# Side-chain substitutions in a minibinder against POP5

The starting design is a 66-residue minibinder modelled with its strands and loops against ribonuclease P/MRP protein subunit POP5 from Kickxellaceae. All structures are predictions, and every effect described here is likewise computed rather than measured.

Target sequence: MVRFKNRYVCFEIMLEPSHASDTAQPLVMTNQDILRLVRENVKLNFGDSGAGLILAGMQVKHFNPHTRLGIIKVPRDHIKMVTATLALITRAKKTPCALRVRHTSGTIKKCQKSAIRTDRELILAYHKDANVAQLLRDSESQISALEI

Starting design: QDLEIEVEELKDKNGNTFYLVIVRDKDDPDRIIAALPFKKPGSPEEEERMMERARALARRKLRLAQ

Predicted structure:
């Protein structure tokens, strides 16, 4: 039996201060938008051969538009190239940004624990109204429901 | 706060070498404090500046999280 090993990468999209006036609005990106962003930047930095190696095994598991926190499943052998790619991204669609890699783990459970805690911290830092309770419930529910 | 610094060497599509500097929490290695790309340093002085910048950014992120 072949043992299949994956890593789960938790990242945050950071917007530049000149666009911070719009931080009250969620960053709307689908899982396909995130996947395209990563694939395009793999091709840009590492060429089509590098992108082919990553495309076969990479999945976007989660993206919260209110915190800009995302989770990617990546084969272990490609974690270095994906981490480097994330660190090299400077635009999401037309918006200047930087990506911050926050956590990598070999299990979805460790990734879920870290992501729930991080989302909670981000929500509490940026939101102060009754909407906070709903955002916290949605974050925990969505992240807890993720499957391998 | 105890930091662990890893340096990974990568080649881009043109064959140019660059470094990915990963700063981790030594007590929780799954936590990445900073992941930073650098051009390969051309001198020991440039390498020391790279390492010091990586440490400084990581320490700043730790202070803001507290």
């Amino acid at each position: 039996m072949v043992r299949f090993k994956n890593r789960y990468v938790c990242f945050e999209i950071m917007l530049e201060p000149s666009h911070a006036s719009d931080t009250a609005q969620p960053l709307v990106m689908t899982n396909q938008d995130i996947l395209r962003l990563v694939r395009e930047n793999v091709k840009l930095n590492f060429g089509d051969s590098g992108a082919g190696l990553i495309l076969a095994g990479m999945q976007v598991k989660h993206f919260n538009p209110h915190t800009r926190l995302g989770i990617i499943k990546v084969p272990r052998d490609h974690i270095k190239m994906v981490t480097a790619t994330l660190a090299l991204i400077t635009r999401a669609k037309k918006t200047p940004c930087a990506l911050r890699v926050r956590h990598t783990s070999g299990t979805i459970k460790k990734c879920q624990k870290s992501a729930i805690r991080t989302d909670r911290e981000l929500i509490l830092a940026y939101h102060k109204d009754a909407n906070v309770a709903q955002l916290l419930r949605d974050s925990e529910s969505q992240i807890s429901a993720l499957e391998i | 706060q105890d930091l662990e610094i890893e340096v990974e060497e990568l080649k881009d599509k043109n064959g140019n070498t660059f470094y990915l500097v990963i700063v981790r929490d030594k007590d929780d290695p799954d936590r990445i404090i900073a992941a930073l790309p650098f051009k390969k340093p051309g001198s020991p002085e440039e390498e020391e500046r790279m390492m010091e910048r990586a440490r400084a950014l990581a320490r700043r992120k730790l202070r803001l999280a507290q």

Binder F18, L20 and P37 cover a largely nonpolar helical patch formed by target F46, T83, A84, A87 and L88. Nearby, binder E8 forms a salt bridge with target K80, and binder K13 lies along target residues 44–47. Binder D30 and I32 make backbone hydrogen bonds to the target strand spanning R100–S105, while K61, on the binder's helix, rests against target R100.

## 1. E8Y+D12N

E8Y+D12N is predicted to be strongly damaging relative to the starting design. Tyrosine cannot keep the salt bridge to target K80, and asparagine removes a charge at the fringe of target N45 and F46. The mutant cannot be placed reliably, and neither substitution can be blamed alone.

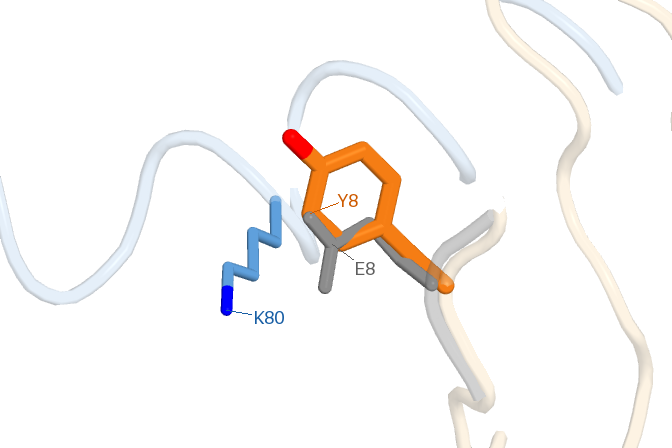
E8Y is overlaid on the earlier pose near target K80, with the old side chain gray, the new one orange and the target blue. In every panel, a dashed line is a polar contact in that particular model; only those that persist from model to model count as bonds in the text.

## 2. L10I+K13R

L10I+K13R is computed to be highly unfavorable. Binder L10 only grazes the helical patch, whereas K13 hydrogen-bonds to the backbones of target L44 and N45. Isoleucine's branching or arginine's broader tip might fit poorly, but no dependable pose emerges to tell which.

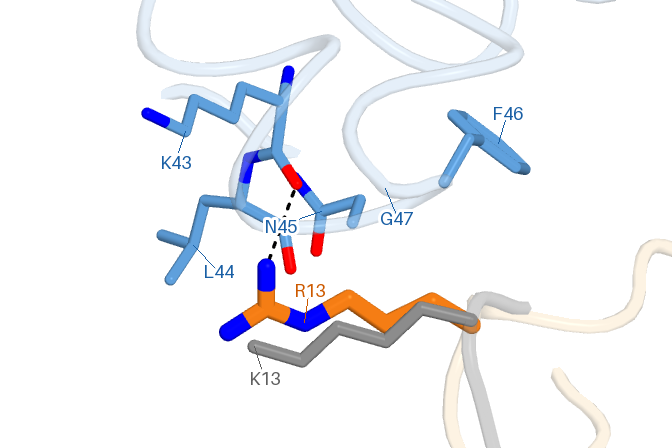
K13R is shown beside target residues K43 through G47.

## 3. K11G

K11G is predicted to diminish binding sharply. The lysine scarcely meets target F46, so contacts do not explain the result, and the mutant's placement is uncertain. Glycine's flexibility may destabilize the binder's first strand.

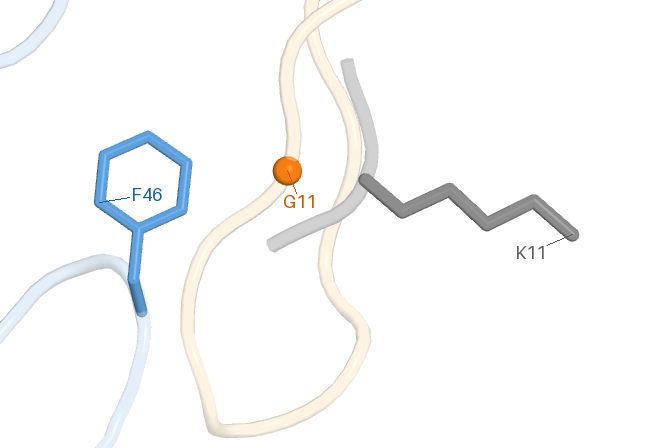
K11G is overlaid on the earlier pose near target F46.

## 4. A35D

A35D is predicted to be severely damaging. The alanine, on the binder's third strand, lightly touches target T83 and A87. No reliable complex is predicted with aspartate, perhaps because a charge is costly to bury there.

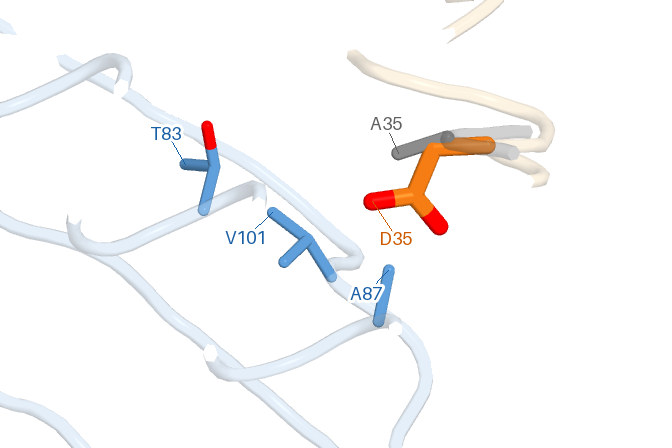
A35D is shown with target T83, A87 and V101.

## 5. K13V+I32V

K13V+I32V is predicted to boost binding and becomes the best design so far. Binder V13 gives up target L44 but keeps the backbone bond to N45 and the packing along N45–G47. Binder V32 holds on to target V101 and R102 while trading T104 for H103, and binder R24 gains a hydrogen bond to target T104. Compact side chains may suit these loops, though the two contributions cannot be separated.

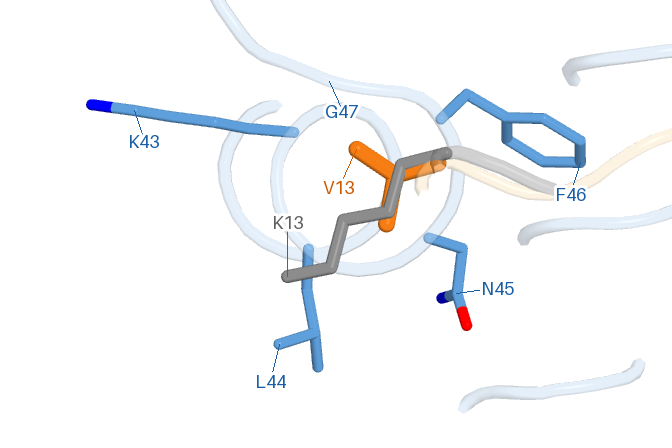
K13V is shown beside target residues K43 through G47.

## 6. L10W

L10W is computed to be very unfavorable. In the best design so far, this first-strand leucine rests against target F46 and K80. Tryptophan's double ring may be too large for the space, although the mutant gives no trustworthy pose to confirm it.

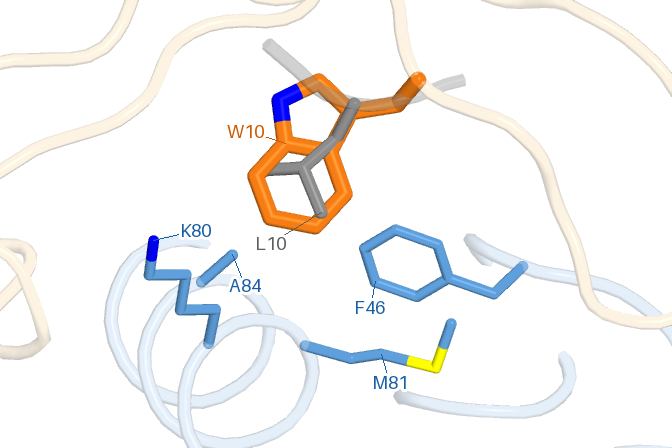
L10W is shown among target F46, K80, M81 and A84.

## 7. D30S

D30S is predicted to diminish binding greatly. The loop aspartate lies along target H103–S105, bonds to the T104 backbone and forms a salt bridge with K110. Neutral serine cannot replace that charge pairing, which may be why the mutant has no clear placement.

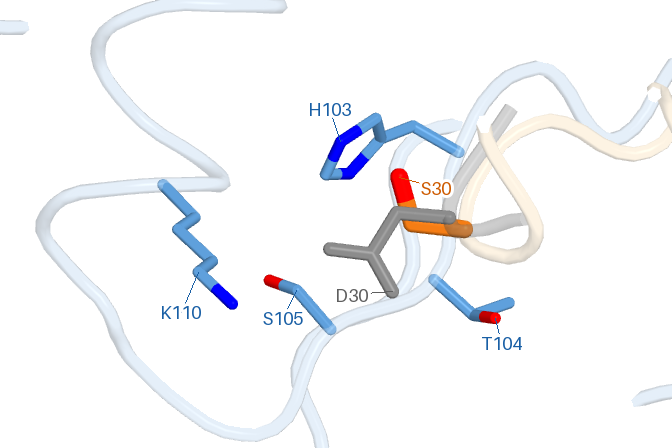
D30S is overlaid on the earlier pose near target H103–S105 and K110.

## 8. A35T

A35T is predicted to be advantageous and is carried forward. Threonine reaches target V101, where alanine only brushed target T83 and A87. Binder L10 also gains contact with target A84, and binder K61 eases away from the like charge of target R100. Unlike aspartate, threonine is neutral and suits strands, so it plausibly fills the gap at little cost.

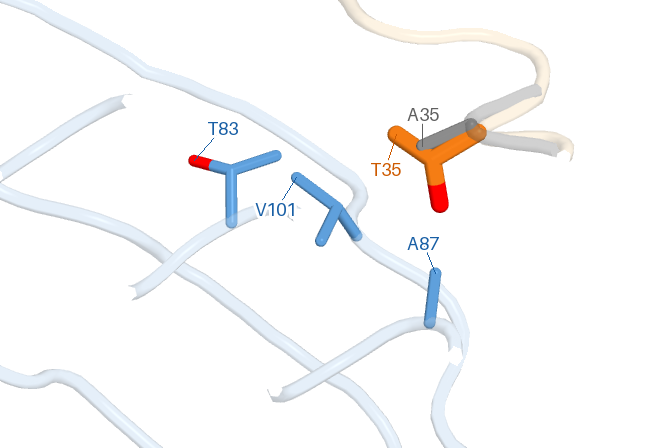
A35T is shown with target T83, A87 and V101.

## 9. D30P

D30P is predicted to be highly damaging. Proline lacks both the charge that pairs with target K110 and a backbone NH for hydrogen bonding, and no convincing pose results. Together with the serine mutant, this suggests that the carboxylate matters.

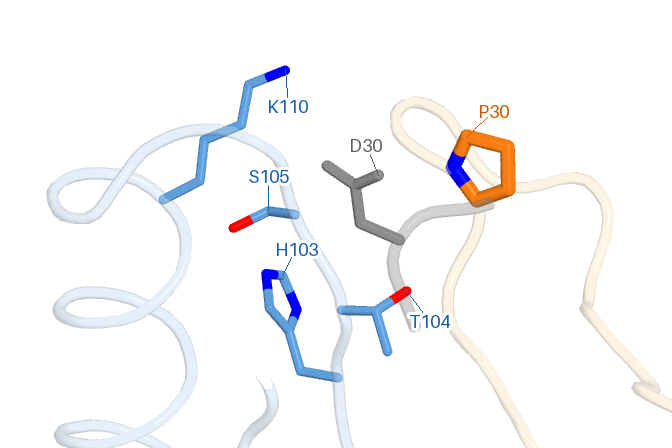
D30P is overlaid on the earlier pose near target H103–S105 and K110.

## 10. E8H

E8H is predicted to be tolerated, with no real gain, and is not kept. Histidine still touches target K80 without the salt bridge, and binder L10 loses target A84. This salt bridge appears dispensable.

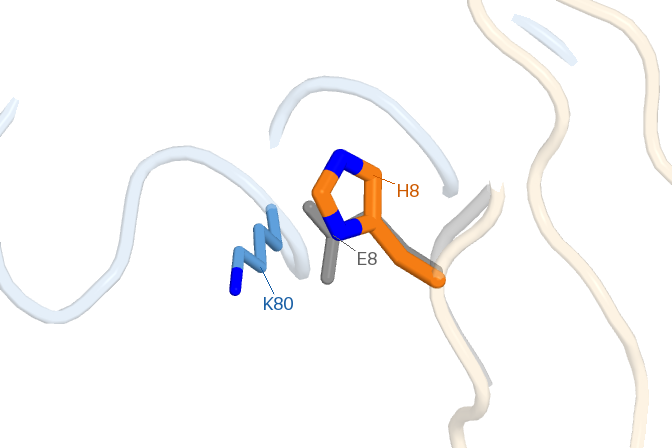
E8H is shown next to target K80.

## 11. L10F

L10F is computed to be neutral, so leucine stays. Phenylalanine retains target F46 and A84 and adds K80 and M81. The site seems to accommodate a single ring more readily than tryptophan's two, but the extra contact brings no evident benefit.

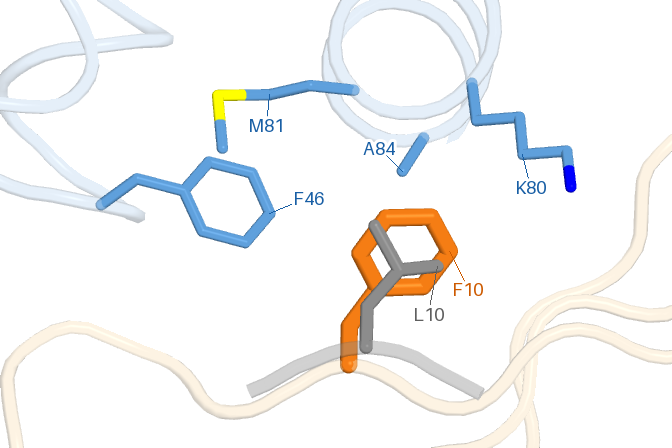
L10F is shown among target F46, K80, M81 and A84.

## 12. E8Q

E8Q leaves predicted binding essentially unchanged and is not adopted. Glutamine, close to glutamate in shape but uncharged, remains against target K80. Loss of this charge alone is therefore unlikely to explain the first mutant.

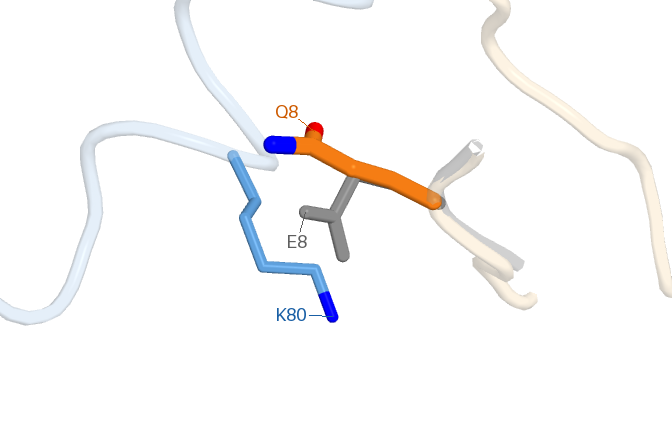
E8Q is shown next to target K80.

## 13. D12V+V32I

D12V+V32I is computed to be strongly unfavorable. Binder V12 meets target N45 more closely than aspartate did, and the restored I32 shifts from target H103 back to T104. Binder L10 loses target F46 and A84, while binder K61 again approaches target R100. Either substitution could be unseating the binder.

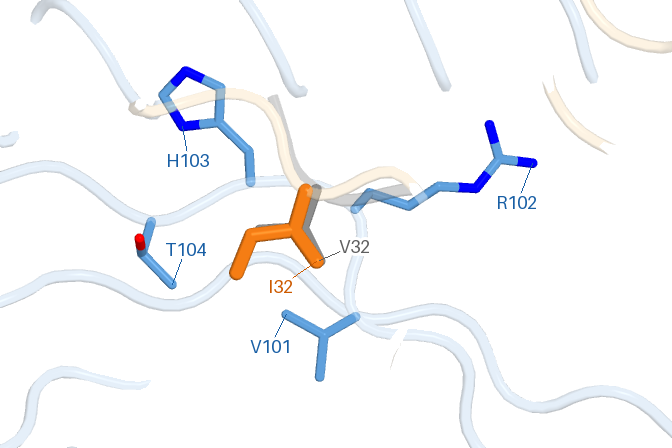
V32I is shown along target V101–T104.

## 14. D12S+L20Q

D12S+L20Q is predicted to diminish binding steeply. Glutamine puts a polar amide where the second-strand leucine covered target T83 and A84, and the mutant's pose is unresolved. Binder D12 is also replaced again, so its loss is another possible cause.

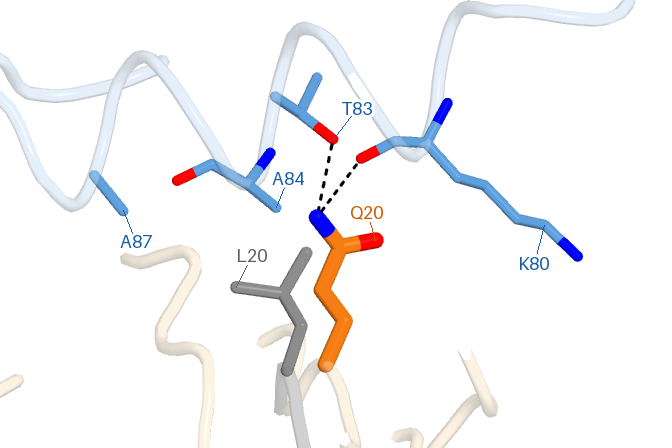
L20Q is shown with target K80, T83, A84 and A87.

## 15. F18Y+L20M

F18Y+L20M is predicted to be very damaging. Binder Y18 keeps target L88 but loses F46 and A84, while binder M20 trades target T83 for A87. Binder T35 leaves target V101, and binder K61 nears target R100. The added hydroxyl or the more flexible methionine may disturb the fit over the nonpolar patch.

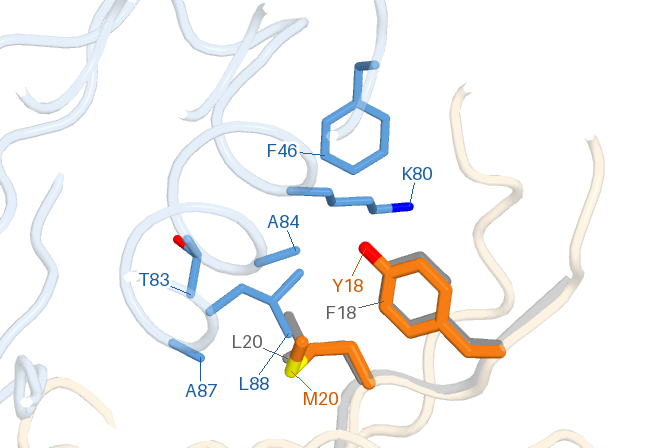
F18Y+L20M is shown with target F46, K80, T83, A84, A87 and L88.

## 16. E8D+R24N

E8D+R24N is predicted to be tolerated, leaving the best design so far unchanged. Aspartate preserves the salt bridge to target K80, while the short asparagine loses arginine's hydrogen bond to target T104, which thus seems optional. Binder L10 also loses target F46 and A84, so that loss alone probably does not explain mutant 13.

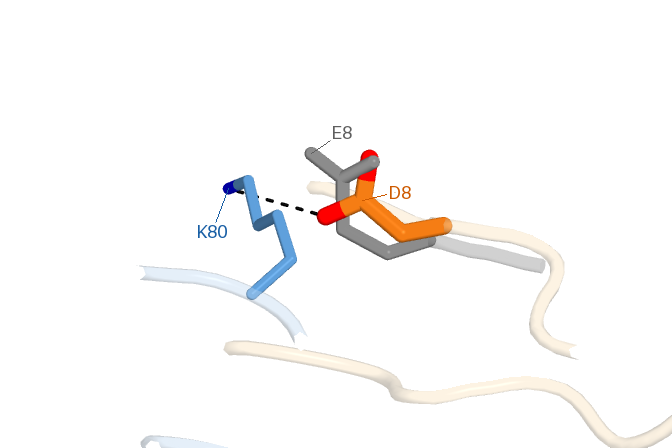
E8D is shown next to target K80.

## 17. K61Y

K61Y is computed to be favorable and joins the best design so far. Lysine only skimmed target R100, whereas tyrosine lies against both R100 and M14 of the target. New hydrogen bonds involving backbone atoms link binder E9 to target K80 and binder I33 to target R100. A neutral aromatic ring is probably a better neighbor for arginine than another positive charge.

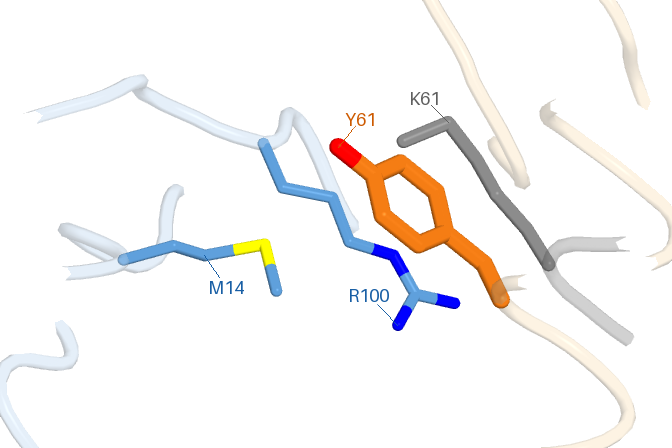
K61Y is shown with target M14 and R100.

## 18. L20F+I33L

L20F+I33L is predicted to diminish binding and is not kept. Binder F20 adds target A87 to leucine's contacts, but binder L33 loses the hydrogen bond to target R100. Binder E9 and L10 also lose their interactions with target K80. The larger ring may lift the sheet, or leucine may support the third strand less well.

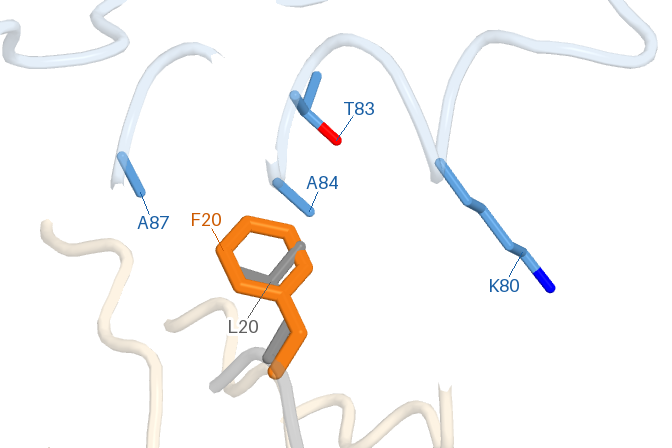
L20F is shown with target K80, T83, A84 and A87.

## The final design and what POP5 wants

The best design overall carries K13V+I32V+A35T+K61Y. It is computed to be far more favorable than the start, with a confidently predicted interface.

Final design: QDLEIEVEELKDVNGNTFYLVIVRDKDDPDRVIATLPFKKPGSPEEEERMMERARALARRYLRLAQ

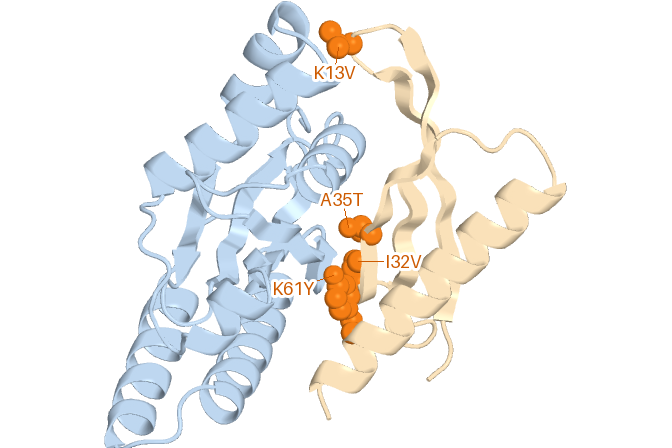
The final complex is shown with the target pale blue, the binder pale orange and the substituted side chains as orange spheres.

Over the target's helical patch, the predictions favor a nonpolar surface made of binder L10, F18, L20 and P37, with V13 beside target N45–G47. Along the target's strand, they favor backbone pairing by binder D30 and V32, with the acidic D30 reaching target K110. The two valines are supported only as a pair. The clearest individual gains are a small, neutral threonine at binder position 35 against target V101 and an aromatic tyrosine at binder position 61 against target M14 and R100.

Binder position 8 accepts histidine or glutamine, and position 10 accepts phenylalanine. The predictions argue against tryptophan at 10, glycine at 11, aspartate at 35 and removing the acid at 30. They also advise caution with binder D12, F18 and L20, since every mutant altering them fares worse, although none isolates a single substitution.